The starting design is a nanobody directed at an MmcQ/YjbR family DNA-binding protein from Phenylobacterium, and it sits across the target's strands and neighbouring loops.

Target sequence: MVTPDNLRHLALLLPETQEGDDHGKPAFLVGKKIFCTLSEEAAVVRLAAEDQHNLLEDGVIEAIPGYWGRKGWTRVHLPAADEARVKTLPRLAWDGVAPKRIPRP

Starting nanobody: QWQLVESGGGLVQAGGSLRLSCTASGFTVSRYLTGWYRQTAGNEREWVAFITPGGRTRYADSVKGRFTISRDNAKNTVYLQMNSLKPEDTAVYYCATIVPRGFSVYYYWGQGTPVTVSS

This is the structural model for those sequences.
Amino acid sequence: MVTPDNLRHLALLLPETQEGDDHGKPAFLVGKKIFCTLSEEAAVVRLAAEDQHNLLEDGVIEAIPGYWGRKGWTRVHLPAADEARVKTLPRLAWDGVAPKRIPRP
Amino acid sequence: QWQLVESGGGLVQAGGSLRLSCTASGFTVSRYLTGWYRQTAGNEREWVAFITPGGRTRYADSVKGRFTISRDNAKNTVYLQMNSLKPEDTAVYYCATIVPRGFSVYYYWGQGTPVTVSS
């Protein structure tokens, strides 16, 4: 089971990533754009449309309803999600928002 | 009103088996992620197993190969088949349904059913 703290560590390893706050929740930013927020039971990540589509699983990985989901925002229930898959999410989200000038690791 | 009621707990000798049931009322259980958790005195609840709306299952390492989660949609019921029980499995077992709420989730819990595994 991946914990919020595990994801925090993975996010902070990404180039030029900073930790901030989004309405009382840890948030992770690159180029002043949030790509991930964390709570005790869930992560919310902004994914490119293809990644979001390929990763959906009812009850576990779901697009946020409405406008936010159409922008790629995706809720992940951390206890139920596949660990290997969840560990890739910070990088996928970071790739979608990071300025092109930053070399992809 | 949404309600989850666990049953099937009891006293069993090590190596034995029990089947726990979690019956939902007020909603269709197969629409949501449902799980089993367990708790010993003085400790936090420990996750045991999940079943997704699509029927995919996931287990904690400590119970893999011994426990099986399943669902009967006609009875609106989720089961935990517990085989090869060990004294370490002694706990109160809770059923939970995880419901999406915007950017977060909410847990609906049952009242729990106690399981004691004697050596």

Every structure and binding outcome here comes from computation, and none from measurement. Residues are numbered sequentially along each chain, without an antibody numbering scheme.

The binder's L33 (CDR1), F50 (CDR2), I98 and Y107 (both CDR3) gather around target H77. Elsewhere in CDR3, F103 lies against a hydrophobic patch formed by target V44, I64 and W68. In CDR2, R56 pairs with target E57 and R58 reaches target A80 and A81, while framework W47 rests on target M1. Each mutant is made from the best design so far, called the baseline.

## Mutant 1: P100K, F103L, Y107L

All three edits fall in CDR3. P100 grazes target E62 and R75, F103 covers the hydrophobic patch, and Y107 leans on target E41 while hydrogen-bonding to H77. Carrying these edits, the binder is predicted to attach far less firmly. It finds no reliable pose. Losing two aromatic rings may be responsible, but the edits cannot be separated.

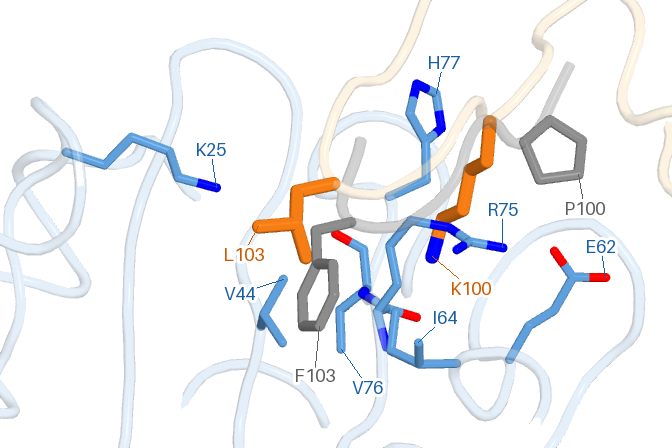
F103L and P100K overlaid on the baseline pose near target V44, E62, I64 and R75, with old side chains gray, new ones orange and target residues blue. Here and below, any dashes link polar atoms that lie close in one sampled model; the discussion ignores those that don't recur across predictions.

## Mutant 2: F103Y

This edit adds a hydroxyl to the ring touching target V44, I64 and W68. In the model, F103Y leaves the binder holding less tightly. Y103 keeps V44 and I64 but loses W68, although binder S104 and V105 pick up target S39 and H77 respectively. The patch probably accommodates a polar tip poorly.

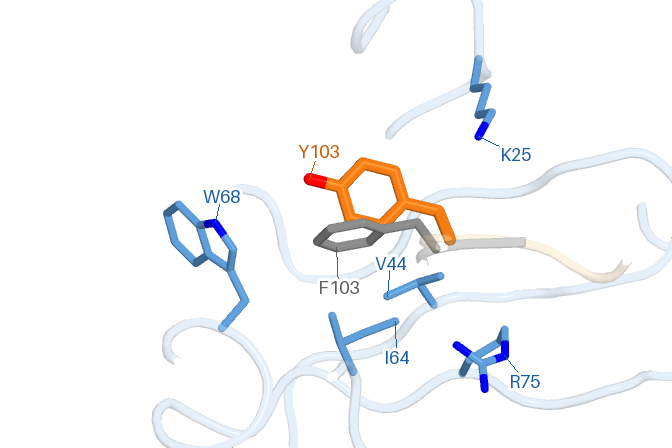
F103Y beside target V44, I64 and W68.

## Mutant 3: R56Y

Tyrosine replaces the CDR2 arginine that forms a salt bridge with target E57. The predicted consequence is greatly weakened binding. Y56 finds no lasting partner, which suggests that the charge pair is an important anchor.

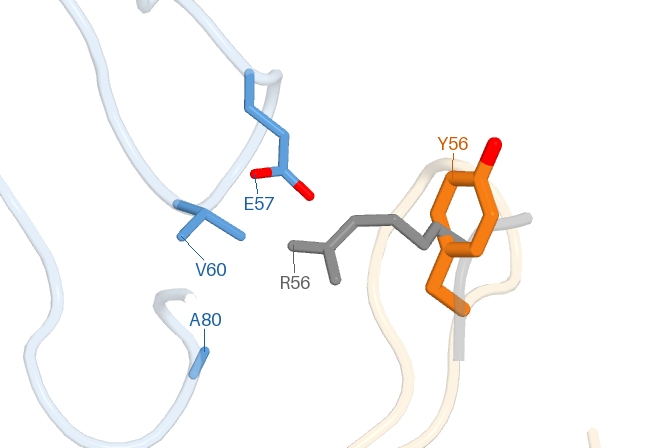
R56Y near target E57, V60 and A80.

## Mutant 4: I98R, F103V

In CDR3, I98 rests on target H77 and F103 on the hydrophobic patch. Following these edits, the binder is expected to bind far less tightly. No dependable pose emerges. Valine may be too short to span the patch, and arginine may fit poorly beside the histidine.

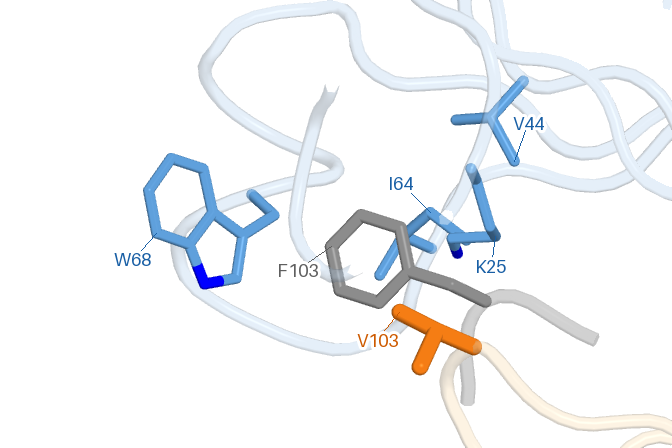
F103V overlaid on the baseline pose, with target V44, I64 and W68.

## Mutant 5: F50V, R58E, G102E

In CDR2, F50 touches target H77, P79 and A80, and R58 contacts A80 and A81. In CDR3, the G102 backbone hydrogen-bonds to target R75. With these edits, modelled attachment is far less firm. The binder's placement becomes uncertain, and the smaller side chain, the reversed charge and the loss of glycine's flexibility are all possible causes.

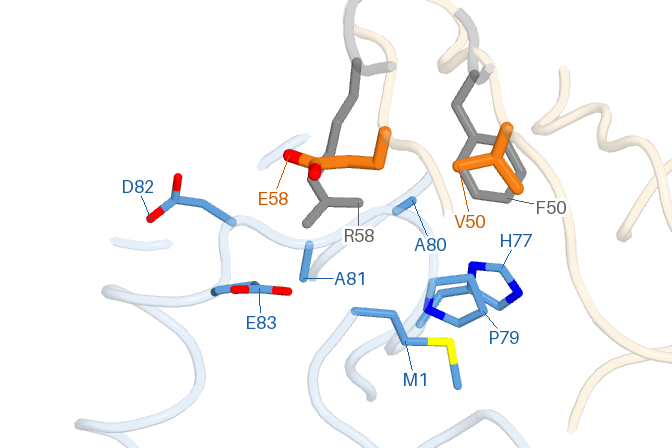
R58E and F50V near target H77, P79, A80 and E83.

## Mutant 6: I98R, Y107R

Two CDR3 residues that contact target H77 become arginines; Y107 also touches target E41. By prediction, the pair leaves the binder holding far less tightly. There is no trustworthy pose to inspect, so disrupted packing around H77 is only a guess.

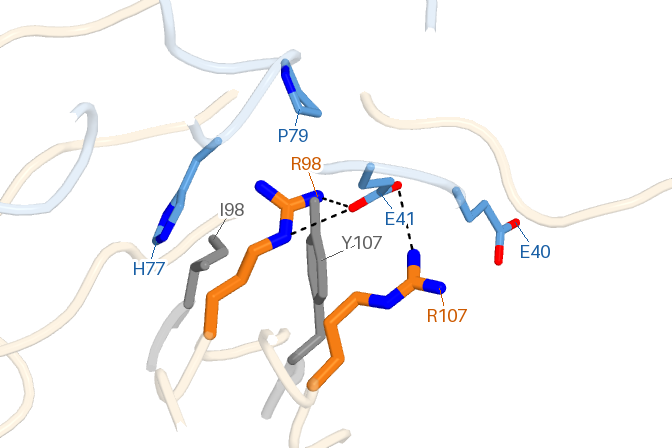
I98R and Y107R near target E40, E41 and H77.

## Mutant 7: F50L, I98M, Y107R

All three original residues touch target H77, with F50 also reaching P79 and A80, and Y107 reaching E41. The computed consequence is weakened binding. M98 stays on H77 and R107 forms a salt bridge with E41, but positions 50 and 107 both let go of H77, and binder L33 loses target G59. The new charge pair apparently cannot repay the thinner packing.

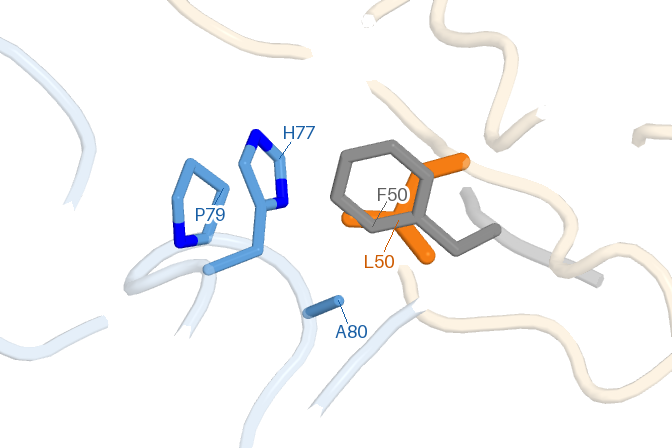
F50L beside target H77, P79 and A80.

## Mutant 8: S104E, V105E

The baseline is still the starting design, where these CDR3 residues only brush the target: S104 at R75, and V105 at E41, R75 and H77. Following both edits, the binder is predicted to bind more tightly, and this mutant becomes the baseline.

E104 forms a salt bridge with target K25. E105 forms another with target R75, hydrogen-bonds to H77 and lies against A42, R75 and H77. The acids probably help by engaging two positive charges that the binder had left unpaired. Other contacts shift too: framework Y37 gains target E41 and W47 gains P79, while binder G102 loses its bond to R75, and Y107 loses its packing on E41 and its bond to H77.

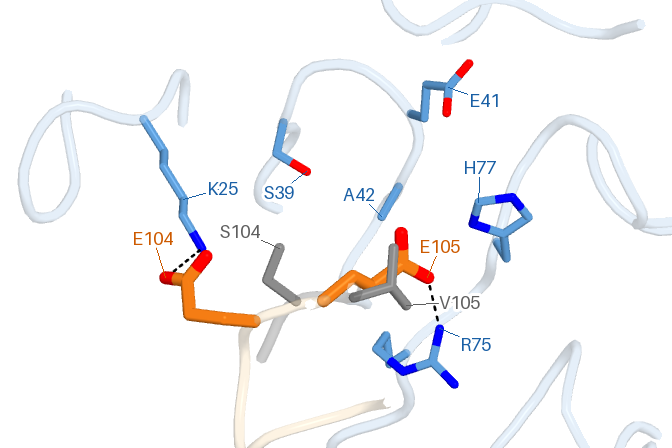
S104E and V105E with target K25, A42, R75 and H77.

## Mutant 9: I98R, E104Y

These edits replace the isoleucine on target H77 and the glutamate paired with target K25. Carrying them, the binder is expected to attach far less firmly. Y104 loses the salt bridge. R98 keeps H77 and bonds to target E62 and the G59 backbone, but sits near the positive R75, while binder F50 comes away from H77 and A80. Lost attraction and new repulsion may both contribute.

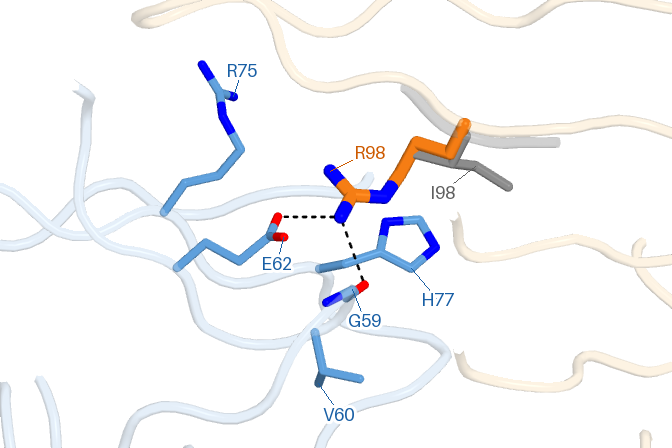
I98R among target G59, E62, R75 and H77.

## Mutant 10: R58V

In this baseline, CDR2's R58 hydrogen-bonds to the backbone of target P79 and A81, rests on A80 and A81, and pairs with E83. In the model, R58V leaves the binder holding more tightly, so the edit is kept. V58 touches only A80, and the contacts do not explain the gain. Perhaps immobilizing and desolvating a long arginine costs more than its bonds return.

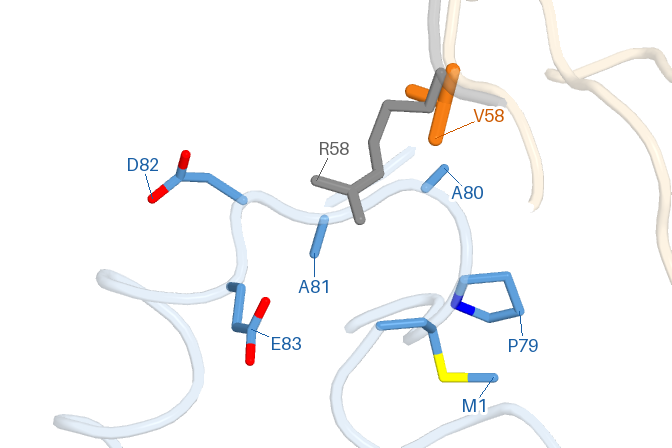
R58V beside target P79, A80, A81 and E83.

## Mutant 11: I98R, Y107R

The arginine pair returns on a baseline where I98 touches target H77 and Y107 hydrogen-bonds to target E41. The predicted consequence is weakened binding. Both arginines form salt bridges with E41, and R98 bonds to H77. However, binder E105 loses target A42 and its own bond to H77, and F50 loses A80. The new contacts seem to displace more useful ones.

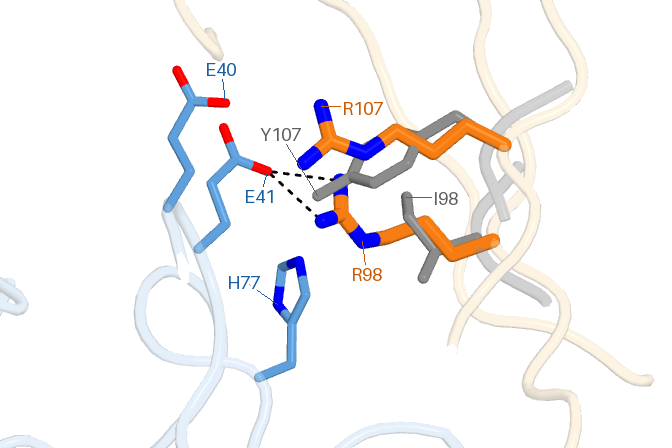
I98R and Y107R with target E40, E41 and H77.

## Mutant 12: F103Y, E105G

F103 now touches target W73 as well as V44, I64 and W68, while E105 engages target A42, R75 and H77. Following these edits, the binder is expected to bind less tightly. Y103 misses both tryptophans, and G105 merely skims R75. Tyrosine was unfavorable alone, and removing the glutamate plausibly has its own cost.

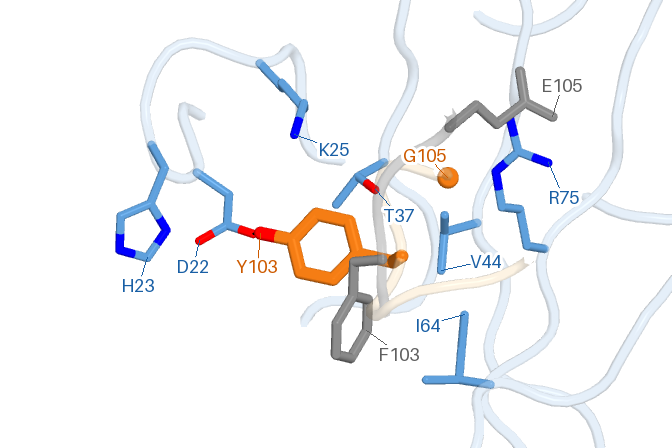
F103Y and E105G near target K25, V44, I64 and R75.

## Mutant 13: V58Y, Y107L

V58, on target A80, grows into a tyrosine, and Y107 gives up the side chain bonded to target E41. Carrying both edits, the binder is predicted to attach far less firmly. No convincing pose appears. Crowding at position 58 is possible, but neither edit is tested alone.

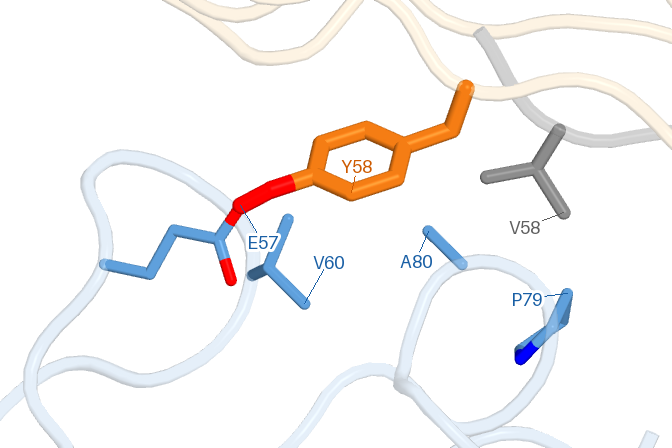
V58Y near target E57, V60, P79 and A80.

## Mutant 14: V99T, P100Q, Y107T

Within CDR3, V99 has no stable target contact, P100 rests on target R75, and Y107 bonds to target E41. By prediction, these edits leave the binder holding more tightly, and all three enter the baseline.

Q100 hydrogen-bonds to target R75 and the A63 backbone, and lies against I64, P65 and R75. Neither threonine steadily touches the target, and binder E105 now sits near the like-charged E41. Glutamine's reach and amide group offer the likeliest explanation, although no mutant isolates it.

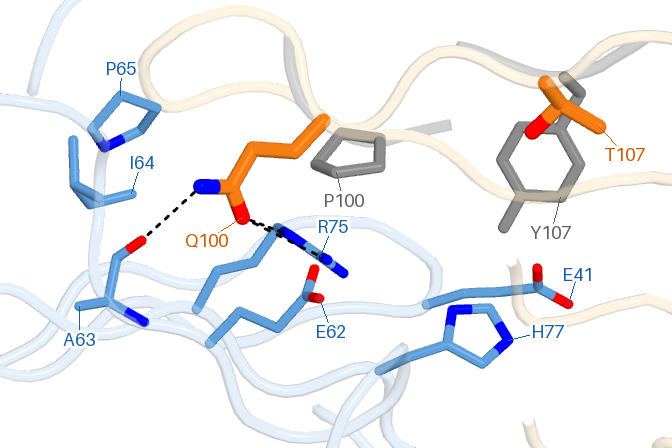
P100Q and Y107T with target E41, A63, I64, P65 and R75.

## Mutant 15: E105V

This edit restores the original valine, removing the acid that lies near target E41 and engages A42, R75 and H77. The computed consequence is weakened binding. V105 keeps only packing against R75, and binder I98 loses H77. The glutamate's bonds appear to outweigh any repulsion from E41.

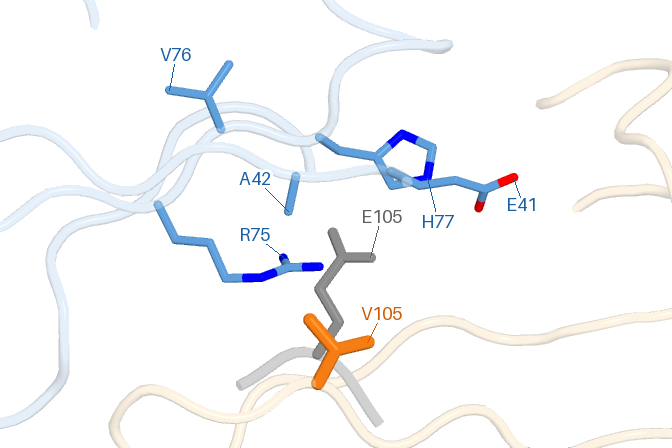
E105V beside target E41, A42, R75 and H77.

## Mutant 16: L33I, I98L, F103L

L33 in CDR1 touches target G59, H77 and A80, I98 touches H77, and F103 covers the hydrophobic patch. Following these edits, the binder is expected to bind far less tightly. Its pose cannot be placed reliably. All three positions remain hydrophobic, so shape probably matters at one or more of them.

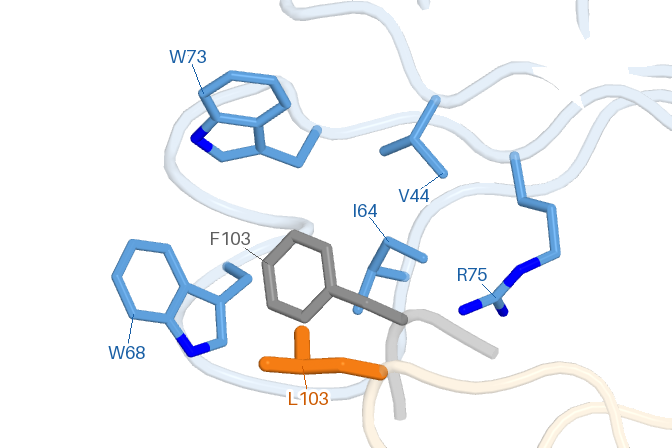
F103L near target V44, I64, W68 and W73.

## Mutant 17: E105D

The acid contacting target A42, R75 and H77 becomes one methylene shorter. Carrying E105D, the binder is predicted to attach less firmly. D105 retains the packing and salt bridge with R75 but loses A42 and H77, suggesting that this position needs length as well as charge.

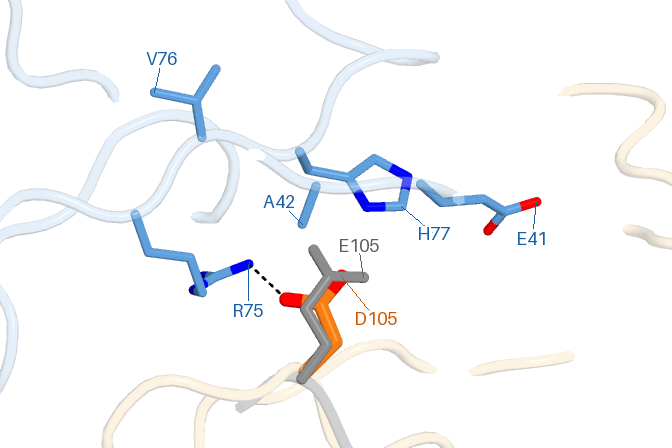
E105D beside target E41, A42, R75 and H77.

## What this target wants

The best design is mutant 14, which carries R58V, V99T, P100Q, S104E, V105E and Y107T and is predicted to bind far better than the start.

Final sequence: QWQLVESGGGLVQAGGSLRLSCTASGFTVSRYLTGWYRQTAGNEREWVAFITPGGRTVYADSVKGRFTISRDNAKNTVYLQMNSLKPEDTAVYYCATITQRGFEEYTYWGQGTPVTVSS

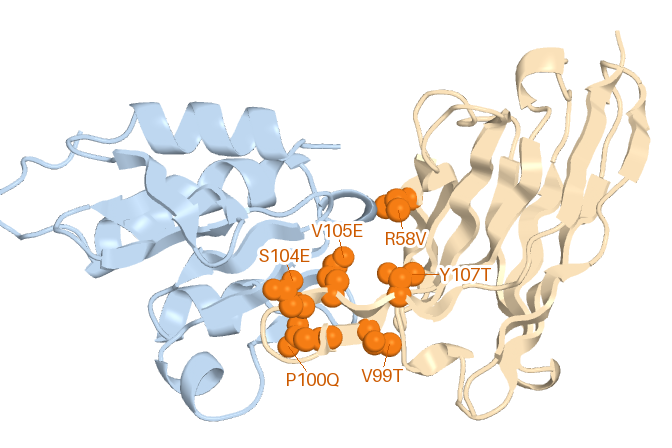
The final complex, with the target pale blue, the binder pale orange and side chains that differ from the start as orange spheres.

The predictions favor closely fitted hydrophobic contacts: binder L33, F50 and I98 around target H77, and phenylalanine at 103 against target V44, I64, W68 and W73. At binder position 58, beside target A80, they prefer a compact valine to arginine.

Around that core, they favor polar side chains that reach specific partners: binder R56 to target E57, E105 to target R75 and H77, E104 to target K25, and Q100 to target A63 and R75. Single edits support R56 and E105, whereas the case for E104 and Q100 rests on combinations.

They argue against adding a hydroxyl at 103, removing the charge at 56, or shortening or neutralizing E105. Every mutant with a smaller residue at 103, or arginine at 98 or 107, also fares worse, though always alongside other edits. An extra salt bridge is no guarantee of better predicted binding, especially when it disturbs the contacts around target H77.